Designing a minibinder for an AraC family transcriptional regulator

The target is an AraC family transcriptional regulator from Anaerolineae.

Target sequence: MAYTCDLVERPTQPTLSIRTSSAVQDLPDVLGQSYGAISQYLAVLGESPAGAPFVGYYNMDMQDLDIEIGFPVSKELSGKGNIQTSEIQGGKFAATLHIGSYGEIESAYDALSRWMNENGHDSIGVSYEIYLNDPTRVQPNELQTKILFPLK

Starting binder sequence: GTIIDVDADDPEVRELLQRLGERIAEKIERGTLERNPGAEVNVDISIKNLKGSPDSFDLRKRVDIDRDGNPFTLTLMRPISKDEAERLAR

Predicted complex (target, then binder):
Amino acid sequence: MAYTCDLVERPTQPTLSIRTSSAVQDLPDVLGQSYGAISQYLAVLGESPAGAPFVGYYNMDMQDLDIEIGFPVSKELSGKGNIQTSEIQGGKFAATLHIGSYGEIESAYDALSRWMNENGHDSIGVSYEIYLNDPTRVQPNELQTKILFPLK
Amino acid sequence: GTIIDVDADDPEVRELLQRLGERIAEKIERGTLERNPGAEVNVDISIKNLKGSPDSFDLRKRVDIDRDGNPFTLTLMRPISKDEAERLAR
């Protein structure tokens, strides 16, 4: 599968998010609970997400992942409890779109890594995945996952 | 199952990366099975030179977990330096 990788510059994106740790085996439960909590809180505020849910991965320790789970919002909103006012910092990103199952996503990461190396771009050690469509509503080969690496 | 796929020009570095990959995979498999003893776990670790960068490697971790017919996969990747690889392998 061929991937188009791009250098994109994006403005700072306000979010509501939960920053937490998780082992990889717990991640489906942690994600589901976190997205549910944030969605319920947005409804209480009378607000809607401004876009698709995301996860930020801040390390690679599969038994102690440092993650940020959230939704973009159209304006800065106050947090509550473990739901925090946050943002995806604006700047330069290496980006690609993966269309297919999560089990095939390695090719997208390989393409991004190769592209960043060939073009002299350095990641800051964070990756974002944005889940553009709902896995409960589409077939695995229809899943769309945007991958962003913030750059130095 | 566990797959470890390493590549470097220097054989001593390749051996270091092999040990690092084995250590990473063991930690993931043990930690997962301790909390989910009936789960099926597959770990795939890849550590390979970045093209044109002899002291830098792509570290890719892939974990496939199936708990009672509910599969889950996570893949993460970032570059590491040779110095970082040495620290992590200690």

All structures and binding effects described here are computed predictions that have not been tested by experiment.

1. The first design makes N36R, K61D, R67V and F72W in the binder, and it ranks far lower than the start. It cannot be placed reliably on the target, so only the old contacts offer clues. Binder Lys61 hydrogen-bonds to the backbone of target Met60 and lies against Met60 and Met62, binder Arg67 pairs with target Asp29, and binder Phe72 covers target Leu27 and Pro28. Disturbing any of these could be costly, and the starting design is kept.

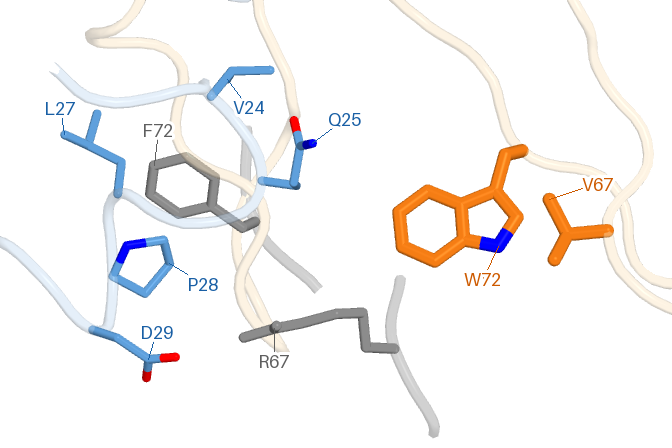
F72W and R67V overlaid on the earlier pose near target Leu27, Pro28 and Asp29, with old side chains gray, new ones orange and target residues blue. These views use one predicted model apiece and draw its polar contacts as dashes; some don't hold up in repeat predictions, and the text doesn't count them.

2. Together, L50E, K51W, R67S and F72L are predicted to diminish binding sharply, again leaving no trustworthy pose. In the starting binder, Leu50 and the Lys51 backbone hold a loop against target Asn117. Both designs so far replace binder Arg67 and Phe72, which casts suspicion on those changes without clearing the loop mutations.

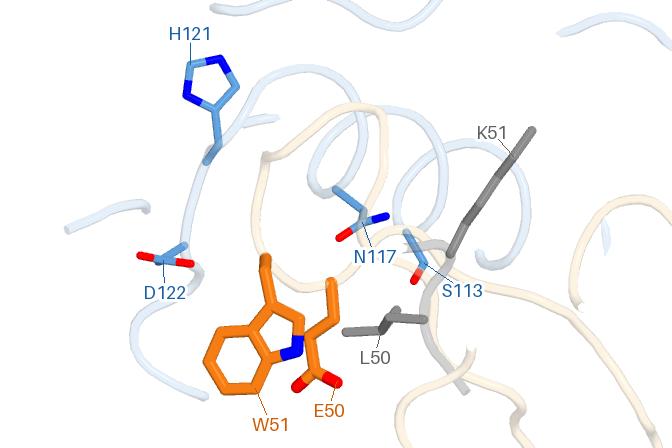
K51W and L50E superimposed on the earlier pose, beside target Ser113, Asn117, His121 and Asp122.

3. With T32I, D44H, T75V and R78M, the design ranks higher than the start. On the binder's first helix, Ile32 gives up threonine's hydrogen bonds and rests against target Val24 and Gln25. On its second strand, His44 replaces a likely repulsion from target Glu106 with a hydrogen bond. On its fourth strand, Val75 swaps a hydroxyl for a methyl and adds contact with target Ile105 and Tyr109, while binder Met78 reaches beyond target Met60 to Tyr58, Asn59 and Gly125. Better nonpolar packing and relief of the charge clash may both contribute. All four mutations carry forward.

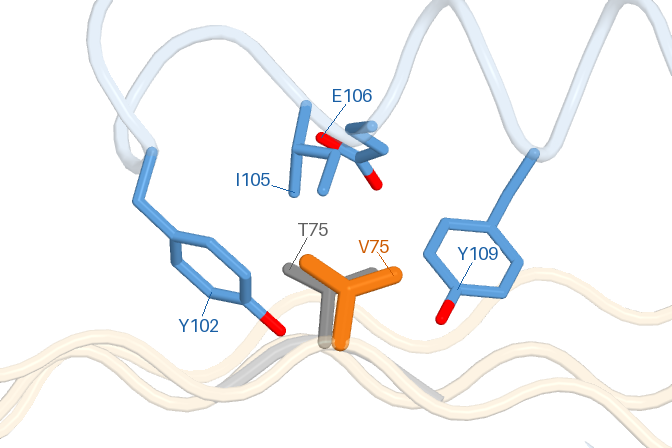
T75V among target Tyr102, Ile105, Glu106 and Tyr109.

4. Adding R60Q, T73S, V75A and M77Y gives a design predicted to bind much more weakly than design 3. Binder Gln60 lacks arginine's salt bridges to target Glu106 and Asp110. The smaller Ser73 and Ala75 of the binder withdraw from target Tyr102, Ile105 and Tyr109, probably leaving that surface poorly covered. Binder Tyr77 gains contact with target Met116 and a hydrogen bond to Ser113, but these do not rescue the combination.

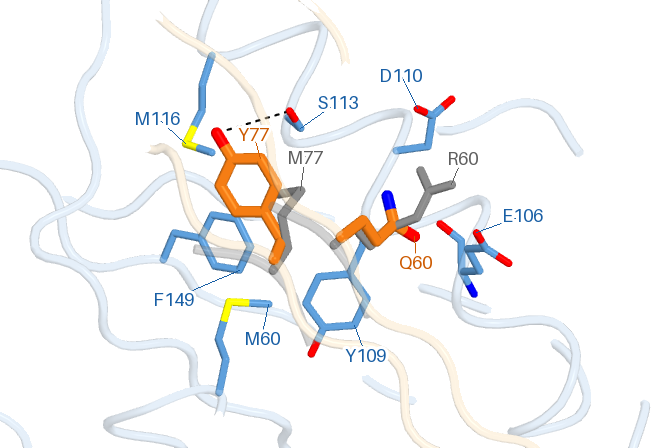
M77Y and R60Q with target Glu106, Tyr109, Asp110, Ser113 and Met116.

5. The combination N36H, K61W and V75L ranks far worse than design 3. Binder Trp61 still lies on target Met60 and Met62 but loses the hydrogen bond to the Met60 backbone. Binder Leu75, though larger than valine, no longer meets target Ile105, suggesting that shape matters here as well as hydrophobicity. Either loss might outweigh the closer contact of binder His36 with target Gln25.

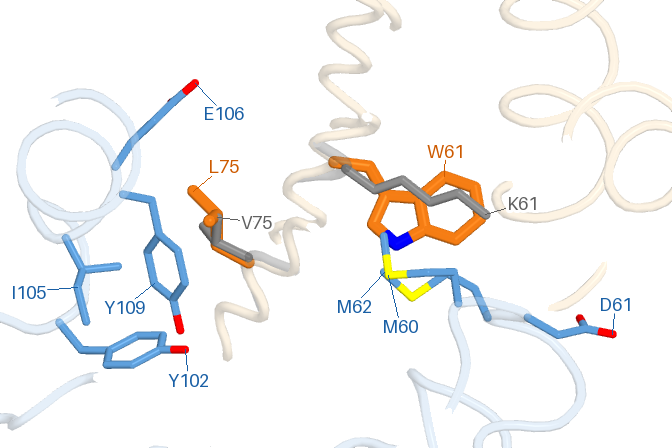
V75L and K61W with target Met60, Met62, Ile105 and Tyr109.

6. D58Y, V63I, L74F and M78Q leave the ranking about level with design 3. Binder Phe74 keeps leucine's hydrophobic partners, target Val24, Leu27, Tyr57 and Met62, and adds Leu65, while binder Ile63 stays on target Met62. Binder Tyr58 trades a hydrogen bond for packing at target Ser113 and Met116, and binder Gln78 trades some packing for a hydrogen bond to the backbone of target Gly125. The set appears tolerated, but design 3 remains the best design so far.

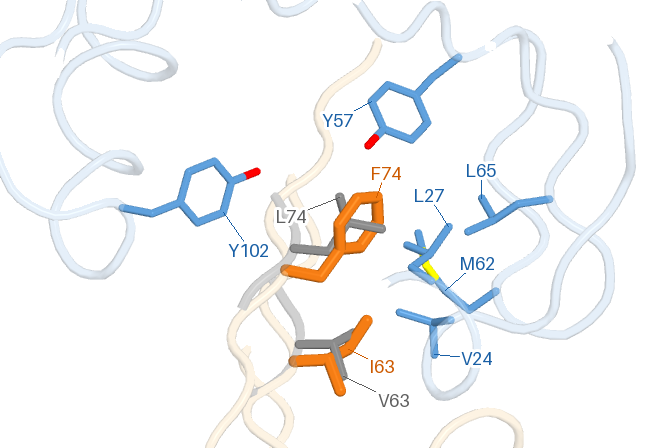
L74F and V63I beside target Val24, Leu27, Tyr57, Met62 and Leu65.

7. Next come G31L, K61R and I65D, which rank far lower and yield no dependable binding geometry. Binder Ile65 normally rests on target Val24 and Gln25, where a carboxylate would probably be costly to bury. Leucine at binder position 31 could also crowd the interface, and arginine might not reproduce the backbone bond made by binder Lys61. Without a pose, these remain guesses.

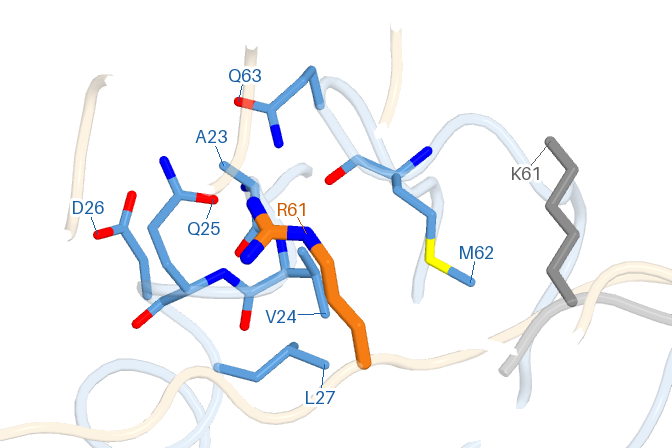
K61R placed on the earlier pose, with target Val24, Gln25, Met62 and Gln63.

8. K27R, S56R and K61Q are predicted to boost binding over design 3. On the binder helix, Arg27 forms a salt bridge with target Asp61, which the lysine only grazes in design 3, and leans on target Gln63. Binder Arg56 reaches target Asp122 from a position that had no steady partner. Binder Gln61 preserves lysine's packing and its hydrogen bond to the target Met60 backbone, so that bond needs no positive charge. The bond from binder His44 to target Glu106 disappears. The new charge pairs plausibly help, although no mutation is tested alone, and this becomes the best design so far.

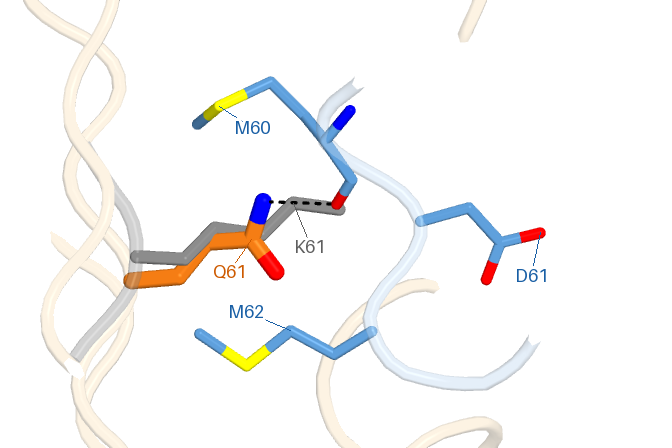
K61Q next to target Met60, Asp61 and Met62.

9. A design carrying R27T, I28G, S53N and M77Y ranks far worse than design 8. The binder helix loses its salt bridge to target Asp61 and most of its contact with Met62, and glycine may also destabilize the helix itself. Binder Asn53 drops serine's hydrogen bond to target Asn117. Binder Tyr77 again bonds to target Ser113 within an unfavorable combination, so its own effect stays uncertain.

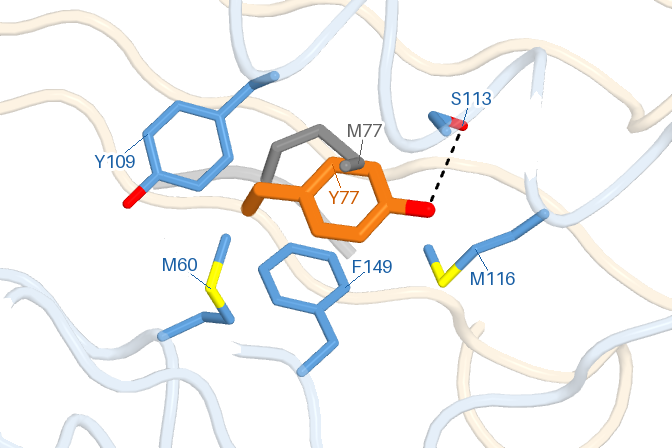
M77Y among target Tyr109, Ser113, Met116 and Phe149.

10. R62W, R67Y and L76Y are predicted to diminish binding greatly. Binder Arg62 bonds to the backbone of target Gly103 and pairs with target Glu106, and tryptophan does neither. Binder Tyr67 contacts target Gln25 without arginine's hydrogen bond. Binder Tyr76 finds the backbone of target Asn59 but leaves Met62. These rings seem poor replacements for the polar links and compact packing of design 8.

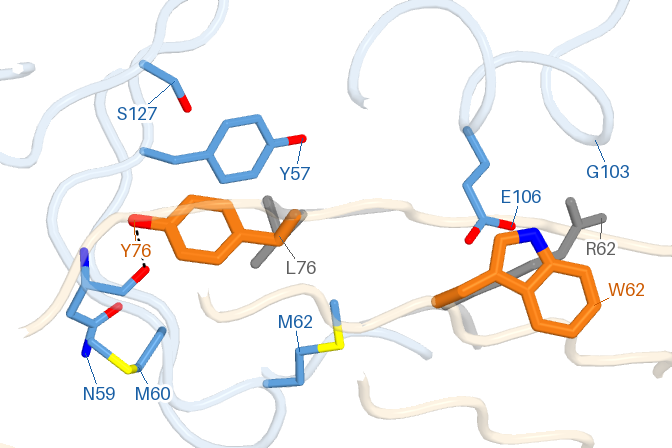
L76Y and R62W with target Asn59, Met60, Met62, Gly103 and Glu106.

11. With K51R, I65P and L76F, the binder is predicted to bind far more weakly than design 8. Its Arg51 keeps the backbone hydrogen bond to target Asn117, so the other mutations are likelier causes. Binder Pro65 loses target Val24 and Gln25 and may distort the third strand. Binder Phe76 slips off target Tyr57 and Met62, another hint that a ring fits this position poorly.

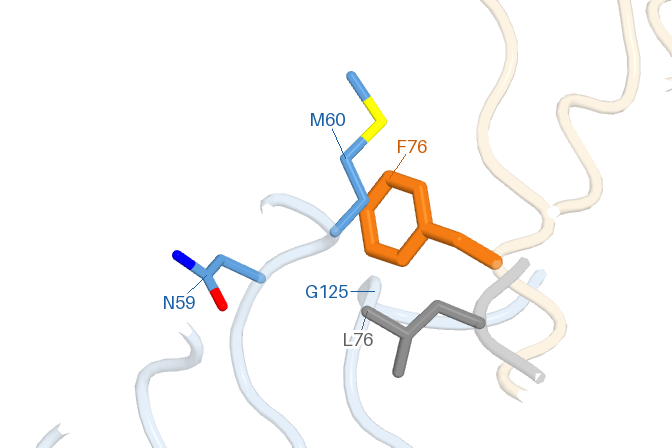
L76F near target Asn59, Met60 and Gly125, with the old binder overlaid on the new pose.

12. The set R60Q, F72Y and L76V ranks about the same as design 8. Binder Gln60 replaces its salt bridges with a hydrogen bond to target Asp110, binder Tyr72 still covers target Leu27 and Pro28, and binder Val76 retains target Tyr57 and Met62 while releasing Met60. Binder Arg60 thus looks dispensable here, which points toward the other mutations as the trouble in design 4. Design 8 stays the best design so far.

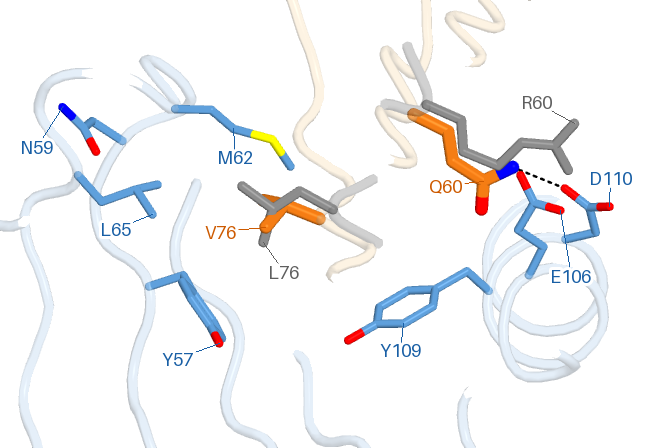
L76V and R60Q with target Tyr57, Met62, Glu106 and Asp110.

13. Introducing L59Y, L76I and M78R makes the design rank far lower. Binder Tyr59 stays on target Met60, but binder Ile76 loses target Tyr57. Binder Arg78 bonds to the backbone of target Gly125 while giving up methionine's contacts with target Val126 and Phe149. Thinner hydrophobic packing, with a charge brought close to nonpolar surface, is a reasonable explanation.

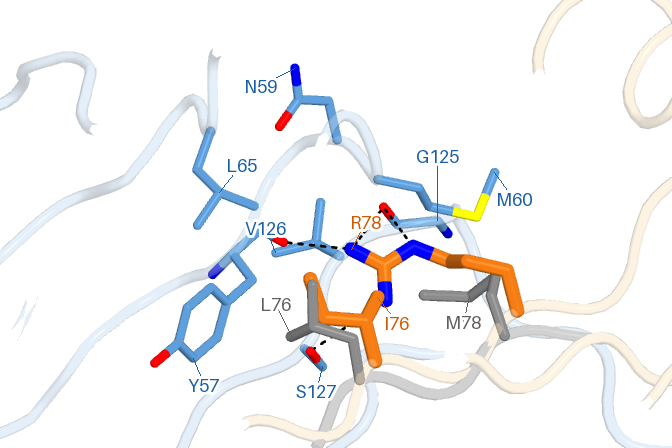
M78R and L76I beside target Tyr57, Met60, Gly125 and Val126.

14. R35V, K51M, R60L and R62L are predicted to diminish binding severely. Removing these binder arginines breaks their salt bridges to target Asp26, Glu106 and Asp110, and binder Met51 only brushes target Asn117. The binder shifts, and a new pairing of its Lys48 with target Asp110 does not compensate. Since design 12 manages without binder Arg60, the loss of Arg62, or of several charges at once, may matter more.

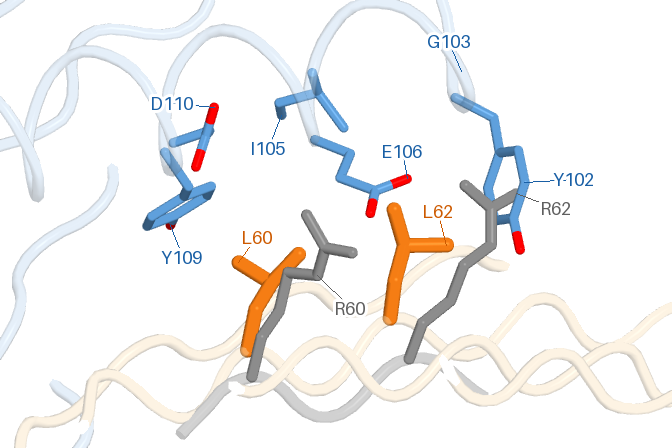
R62L and R60L facing target Gly103, Glu106, Tyr109 and Asp110.

15. After I32V, R56S, N70D and M78Q, predicted binding is essentially unchanged from design 8. Binder Val32 loses target Val24, binder Ser56 loses the salt bridge to target Asp122, and binder position 70 still has no steady partner. Binder Gln78 keeps most of methionine's packing and hydrogen-bonds to target Ser123 and the Val126 backbone. Either these gains offset the losses or the lost contacts matter little. The mutations are not retained.

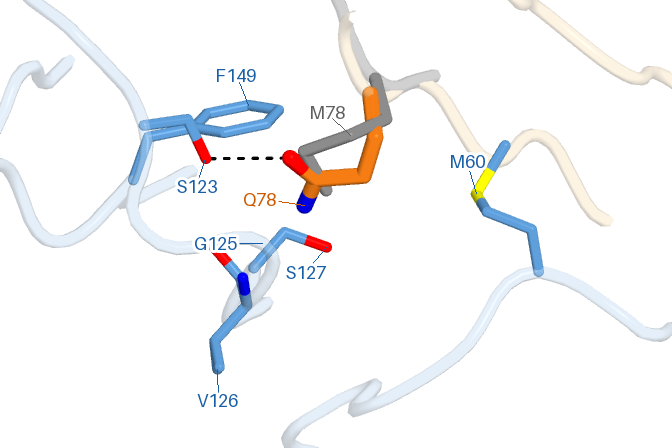
M78Q among target Met60, Ser123, Val126 and Phe149.

Design 8 is the best overall and ranks far higher than the start, carrying K27R, T32I, D44H, S56R, K61Q, T75V and R78M.

Final binder sequence: GTIIDVDADDPEVRELLQRLGERIAERIERGILERNPGAEVNVHISIKNLKGSPDRFDLRQRVDIDRDGNPFTLVLMMPISKDEAERLAR

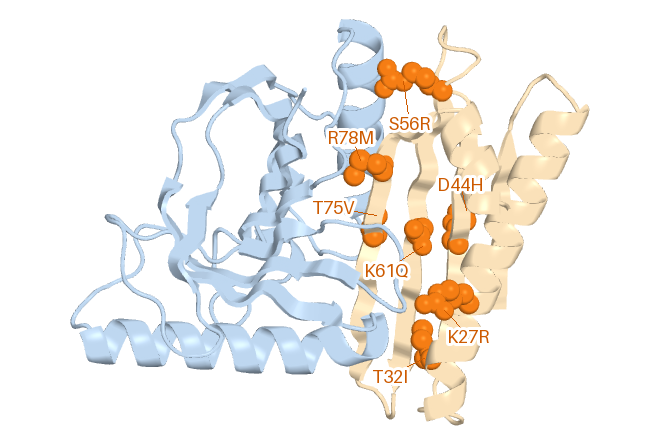
The final complex, with the target pale blue, the binder pale orange and side chains that differ from the start shown as orange spheres.

The predictions favor a hydrophobic face on the binder's third and fourth strands, though every preference is inferred from grouped mutations. Binder position 74 takes leucine or phenylalanine, and position 76 leucine or valine, against target Tyr57 and Met62. Binder Val75 suits target Ile105 and Tyr109, while binder Ile65 and a phenylalanine or tyrosine at 72 cover the target stretch from Val24 to Pro28. Methionine or glutamine serves at binder position 78.

Around this face, the predictions favor glutamine or lysine at binder position 61, bonding to the target Met60 backbone, and binder arginines facing acidic residues, notably position 62 by target Glu106 and position 27 by target Asp61. They disfavor combinations that put aromatic rings or isoleucine at binder position 76, resize Val75, place aspartate or proline at 65, or strip several interface arginines at once.